The target is the THUMP domain of a probable tRNA sulfurtransferase from Acholeplasma laidlawii.

Target sequence: DEVIKQLGYVSGIHSFSYIYKTTKDIESIAQLAKEVIQKEVKLPTTFKIETKRTDKNYPLKSLEISQKVASLVLPSFDGLKVEVRNPETVLDIELRSEGTYIYVGK

Starting minibinder: QKYMIFRLKDAKELQKYFGKSKDYTQKELKEMKKELKKLSGSQSARIVLSLVLIAEKNPEITPVIEFD

In silico complex, binder last:
């Protein structure tokens, strides 16, 4: 990836990665989460959804977002098993004022 | 549309100019570049300027820049 190669010459960046963006609507978040799992996660896996909410005016707390998204995602995959303490896969959700970012934590 | 997040440590001083984090359009990158050149004495500003120049060359990627 040419962009990743160029960034290797910039010292001082703590980290960078490709991410996915959608709106703050729970249905949209769940749909993108399903797509990310299909693209990036090898099944079967244990998994956990971790949500960070920086939009202080959003009506749901981080745990509520995680729970609602998980409930919408789980029926689509036979190979997902929820594991909160030591999951093989973490799906990260960052809900911000400009939108919601989703990525697979490593 | 591809997004790439850039997490910059030791850059909290830049939050007063650019906030904590957001995604940037090509137009916003040009404005950010102007502000960063005014901050030429700052190491963090020089690092971010390098990033902005790379992002301007790669318009298919939308940068999300986080100052920490």
């Amino acid at each position: 990836d040419e962009v990743i190669k160029q960034l290797g010459y910039v010292s001082g960046i703590h980290s960078f990665s490709y991410i996915y963006k959608t709106t703050k609507d729970i249905e949209s978040i769940a749909q993108l989460a399903k797509e990310v799992i299909q693209k990036e996660v090898k099944l079967p896996t244990t998994f956990k959804i971790e949500t960070k909410r920086t939009d202080k005016n959003y009506p749901l707390k981080s745990l509520e977002i995680s729970q609602k998204v998980a409930s919408l995602v789980l029926p689509s995959f036979d190979g997902l098993k929820v594991e909160v303490r030591n999951p093989e896969t973490v799906l990260d959700i960052e809900l911000r004022s400009e939108g919601t970012y989703i990525y697979v934590g490593k | 549309q591809k997004y790439m997040i850039f997490r910059l440590k030791d850059a909290k001083e830049l939050q007063k100019y650019f906030g904590k984090s957001k995604d940037y359009t090509q137009k916003e990158l040009k404005e950010m570049k102007k502000e960063l050149k005014k901050l030429s004495g700052s190491q963090s500003a020089r690092i971010v300027l390098s990033l902005v120049l790379i992002a301007e060359k790669n318009p298919e990627i939308t940068p999300v820049i986080e100052f920490d």

All structures and effects on binding described here are a computer model's estimates, presumably sensible but never measured.

What happens with M4→V + R7→H + I61→M? The binder's M4 and I61 both rest against target V3 and Y18, while R7 pairs with the target's backbone at H14 and S15 and forms a salt bridge to its E94.

Prediction: This candidate ranks far worse than the start, which remains the incumbent. It has no reliable bound structure, and no single mutation can be blamed.

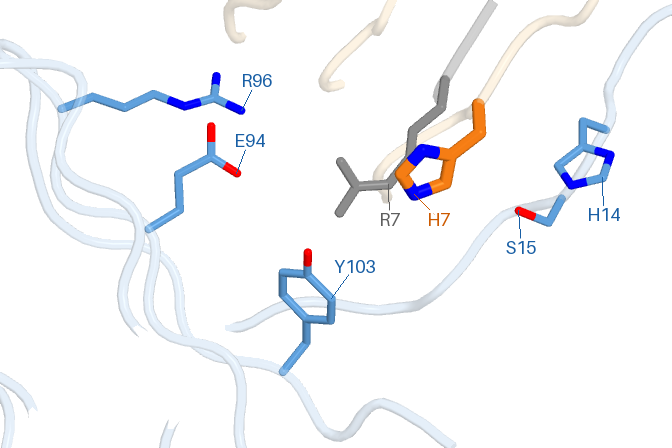
R7→H beside target H14, S15 and E94, with the old side chain gray, the new orange and target residues blue. The close-ups each come from a single predicted structure, whose polar contacts are dashed; the text goes by what most predictions agree on, which may be fewer bonds.

How does M4→L + L51→M + I61→E fare? Binder M4 and I61 share the target's V3/Y18 patch, and helical L51 grazes target L7.

Prediction: It ranks far lower, with no dependable placement on the target. Putting charged glutamate against a hydrophobic patch is one plausible cost.

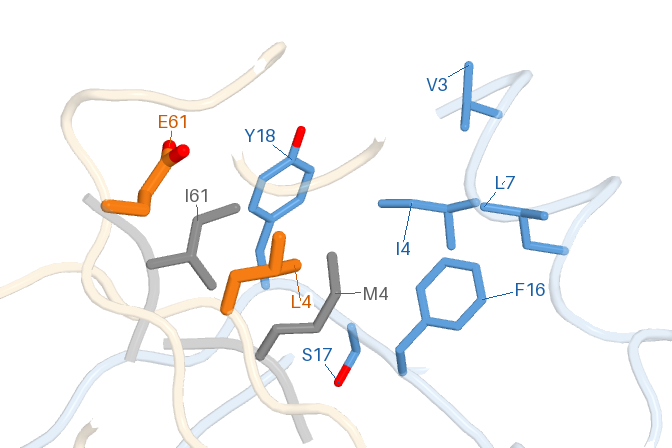
M4→L and I61→E near target V3, F16 and Y18.

What about F6→I + L8→F + N58→F? On the binder's first strand, F6 touches target L7 and F16, and L8 touches target I13. Loop residue N58 meets target V3 and hydrogen-bonds to target Q6.

Prediction: The ranking hardly moves, and the incumbent stays. I6 contacts target L7 and I13, F8 adds target G12, and F58 lies against target E2, V3 and Q6. Losses elsewhere, including binder R7's salt bridge, may offset the added packing.

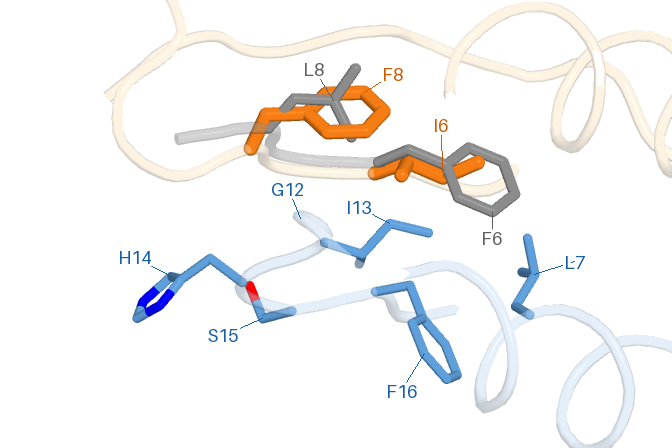
F6→I and L8→F with target L7, G12, I13 and F16.

Where does K9→E + N58→K + E66→Y land? Binder K9 touches target H14, N58 bonds to target Q6, and E66 forms a salt bridge with target R96.

Prediction: It ranks worse. E9 gains a backbone hydrogen bond to target G12 and K58 pairs with target D1, but Y66 only brushes target R96. The new interactions apparently fail to repay those surrendered.

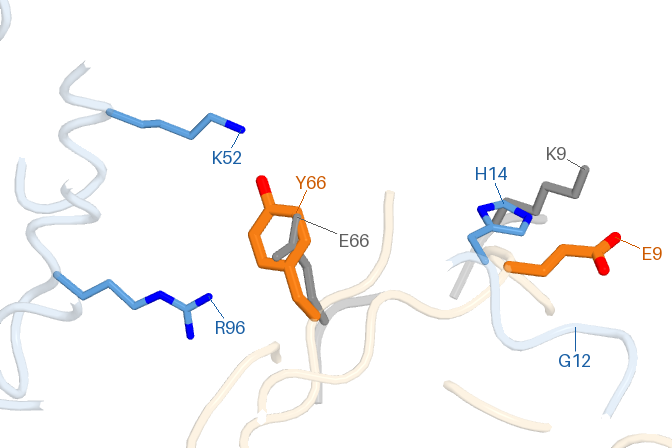
K9→E and E66→Y with target G12, H14 and R96.

What does D23→S do alone? D23, on the binder's second strand, forms a salt bridge with target K21 but also sits near the target's negative E98.

Prediction: The mutation is computed to be unfavorable. Serine scarcely reaches target K21, suggesting that aspartate's attraction to that lysine outweighs the nearby repulsion.

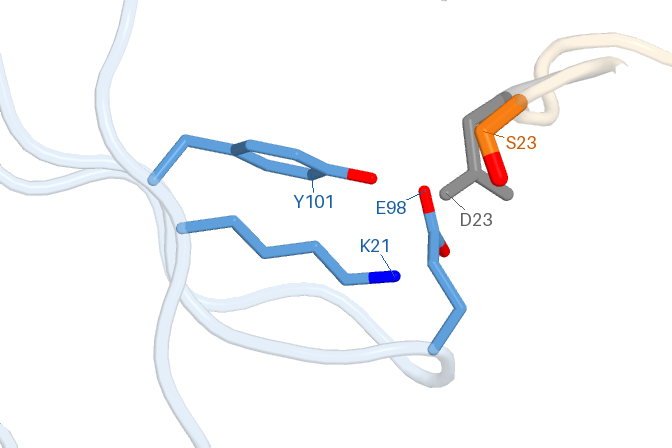
D23→S beside target K21, E98 and Y101.

How does M4→F + R7→S + E66→D compare? Binder M4 nestles among target V3, F16 and Y18, while R7 and E66 pair with target E94 and R96, respectively.

Prediction: It ranks far below the incumbent and yields no trustworthy complex. The rigid ring might crowd its site, and the shorter side chains might forfeit salt bridges.

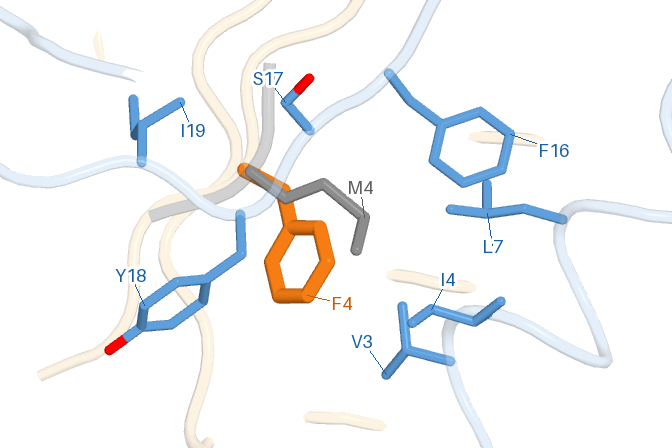
M4→F among target V3, F16 and Y18.

And D23→K, which replaces the binder aspartate paired with target K21 and close to target E98?

Prediction: This ranks far worse, and the binding geometry is unresolved. Lysine probably turns attraction to target K21 into repulsion, which would explain why it costs more than neutral serine.

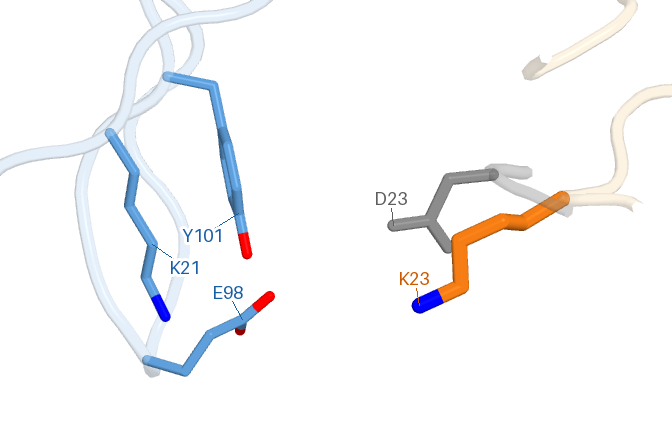
D23→K beside target K21, E98 and Y101.

What follows from K2→R + I47→N + A55→L? Binder K2 skims target Y18. On the helix, I47 touches target G12, and A55 has no lasting target contact.

Prediction: The candidate ranks better and becomes the incumbent. R2 settles against target Y18, N47 meets target S11, and L55 still makes no steady contact. Arginine's flat end may suit the aromatic ring, and asparagine the polar loop residue, but the credit cannot be divided.

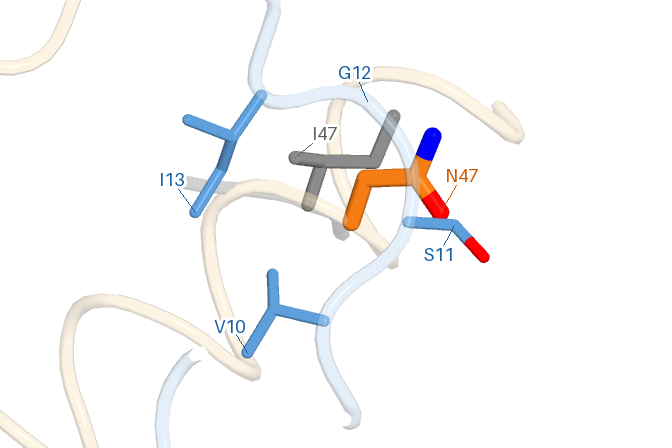
I47→N by the target loop from V10 to I13.

On this background, what does D23→E + L51→A + N58→F bring? Binder D23 bonds to target K21 and Y101, L51 lies at the interface's fringe, and N58 touches target V3.

Prediction: It ranks about level and is not kept. E23 preserves both bonds, consistent with negative charge mattering more than length here. A51 remains peripheral, and F58 again spreads over target E2, V3 and Q6.

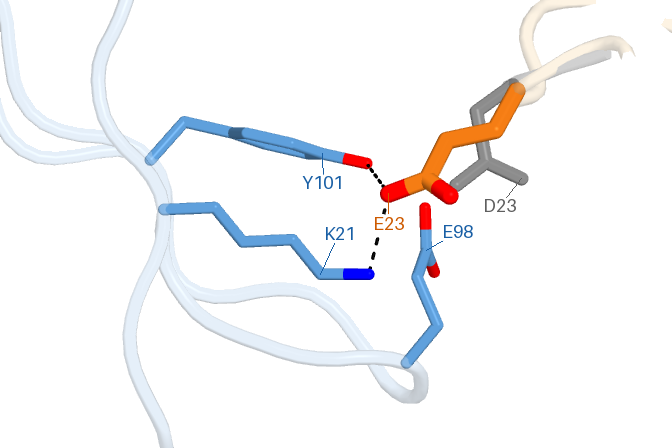
D23→E beside target K21, E98 and Y101.

How will R2→E + R7→H + S21→E rank? Binder R2 leans on target Y18, R7 pairs with target E94, and S21 hydrogen-bonds to target R96.

Prediction: About the same, so the incumbent stands. E2 largely loses target Y18. H7 gives up the salt bridge but keeps the backbone pairing and packs against target H14 and Y103, while E21 pairs with target K52. These trades seem to balance.

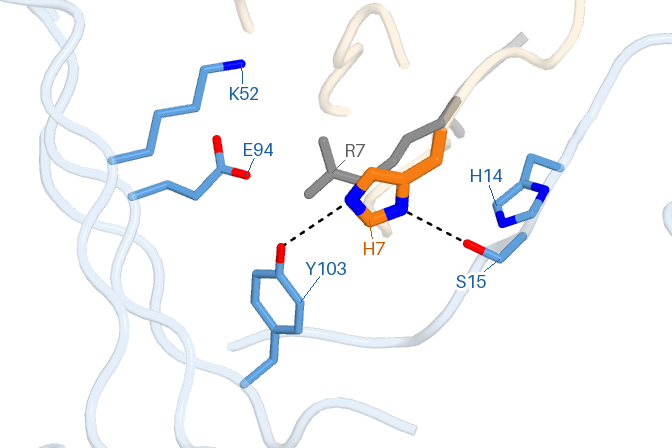
R7→H with target H14, S15, E94 and Y103.

What of M4→S + I5→L + R7→L, all on the binder's first strand? M4 contacts target F16, S17 and Y18, I5 touches target I19, and R7 bonds to target E94 and Y103.

Prediction: The combination is computed to be highly unfavorable, with no credible docked structure. Serine offers little hydrophobic surface, and leucine cannot make arginine's polar bonds, so several losses may add up.

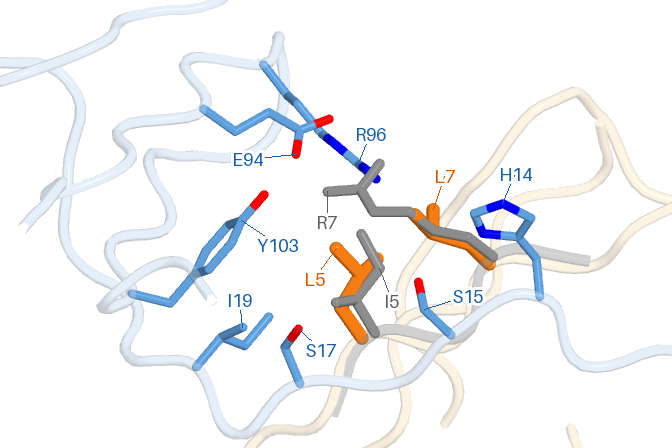
I5→L and R7→L near target S17, I19, E94 and Y103.

Suppose F6→I + L8→F + V64→I is tried: what then? Binder F6 touches target L7 and F16, L8 touches target I13, and third-strand V64 touches target Y101.

Prediction: It ranks slightly higher, and all three mutations carry forward. I6 meets target I13 and F16, F8 spans target V10, G12 and I13, and I64 adds target I19. Broader hydrophobic packing may help, though V64→I is not isolated, since the background has also changed since the other two first appeared.

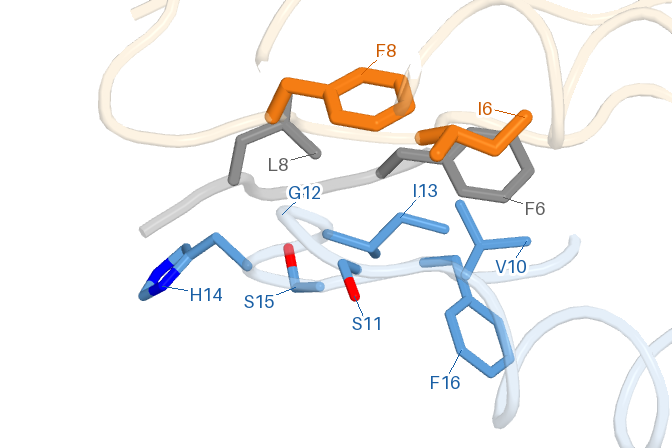
L8→F and F6→I with target V10, G12, I13 and F16.

What is the effect of F8→R + S21→Y + I64→L? Binder F8 covers the target's V10–I13 loop, S21 bonds to target R96, and I64 contacts target I19 and Y101.

Prediction: The candidate ranks lower. Y21 and L64 retain those partners, while R8 bonds to the backbone of target S11 but leaves target V10. Reduced loop packing may contribute, as may the loss of binder D23's salt bridge.

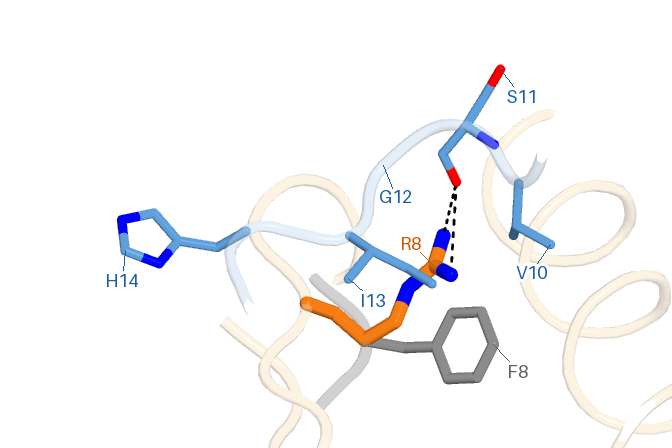
F8→R by target V10, S11, G12 and I13.

Where would F8→L + I54→Y + E66→Q place? Binder F8 lies on that same loop, helical I54 rests on target Q6 and L7, and E66 pairs with target R96.

Prediction: It ranks far worse. Y54 adds target V3, but L8 hardly reaches the loop, Q66 loses steady contact, and binder R7's salt bridge disappears. Bulky tyrosine may shift the binder, compounding the direct losses.

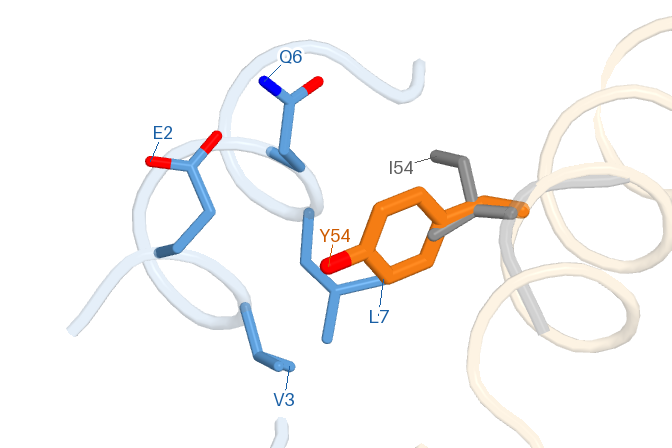
I54→Y near target V3, Q6 and L7, with the old binder overlaid on the new pose.

What does D68→Q do at the binder's tail, where aspartate has no persistent target contact?

Prediction: It ranks slightly better and takes over as incumbent. Q68 only grazes target H14, so the contacts do not explain the gain.

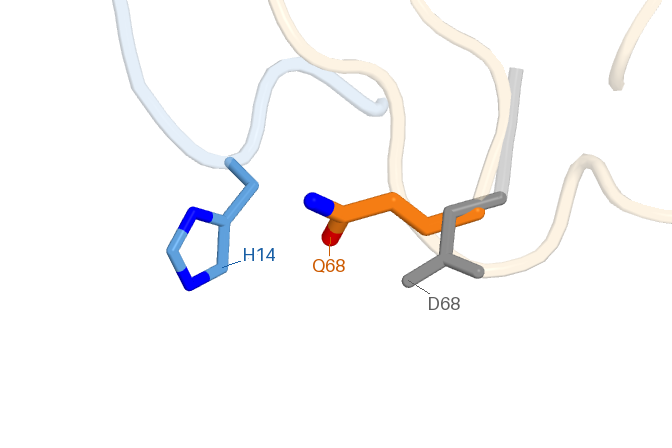
D68→Q near target H14.

And L51→A alone, at a binder helix position in faint contact with target L7 and V10?

Prediction: The ranking is essentially unchanged, and leucine stays. Alanine is just as peripheral, and although contacts shift elsewhere, the larger side chain seems to add little.

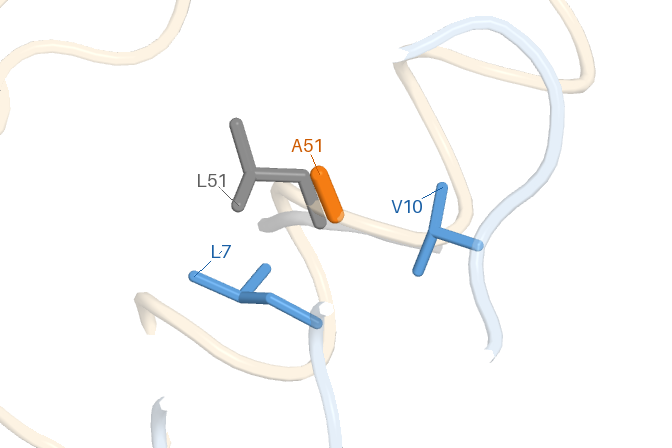
L51→A near target L7 and V10.

The best design overall carries K2→R + F6→I + L8→F + I47→N + A55→L + V64→I + D68→Q. It ranks far better than the start, with a confidently predicted interface.

Final sequence: QRYMIIRFKDAKELQKYFGKSKDYTQKELKEMKKELKKLSGSQSARNVLSLVLILEKNPEITPIIEFQ

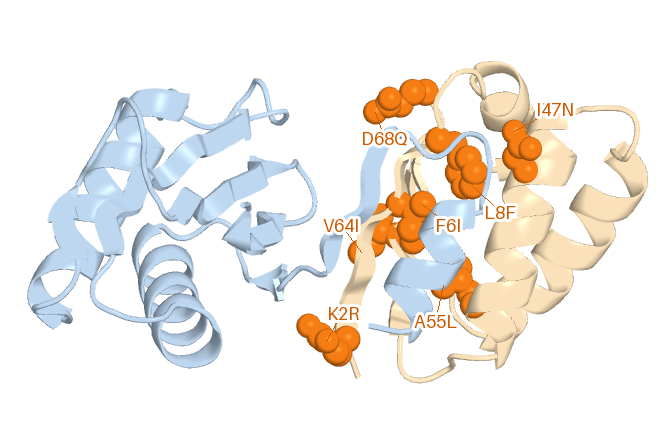
The final complex, with the target pale blue, the binder pale orange and side chains that differ from the start as orange spheres.

What, then, does this target want? The predictions favor a binder strand whose positions 3, 5 and 7 pair with the target's backbone from H14 to I19. Hydrophobic binder side chains surround this pairing: M4, I6, I54 and I61 face the target's helix and strand, F8 covers its V10–I13 loop, and I64 meets its I19 and Y101. Binder R2, N47 and L55 are favored as a group.

The clearest preference is for an acidic residue at binder position 23, opposite target K21, with serine and especially lysine disfavored. Binder R7 and E66 supply further salt bridges, although histidine at 7 is tolerated in one combination. The predictions also counsel against replacing binder M4, I61 or E66: every candidate doing so ranks lower, though always with other mutations present.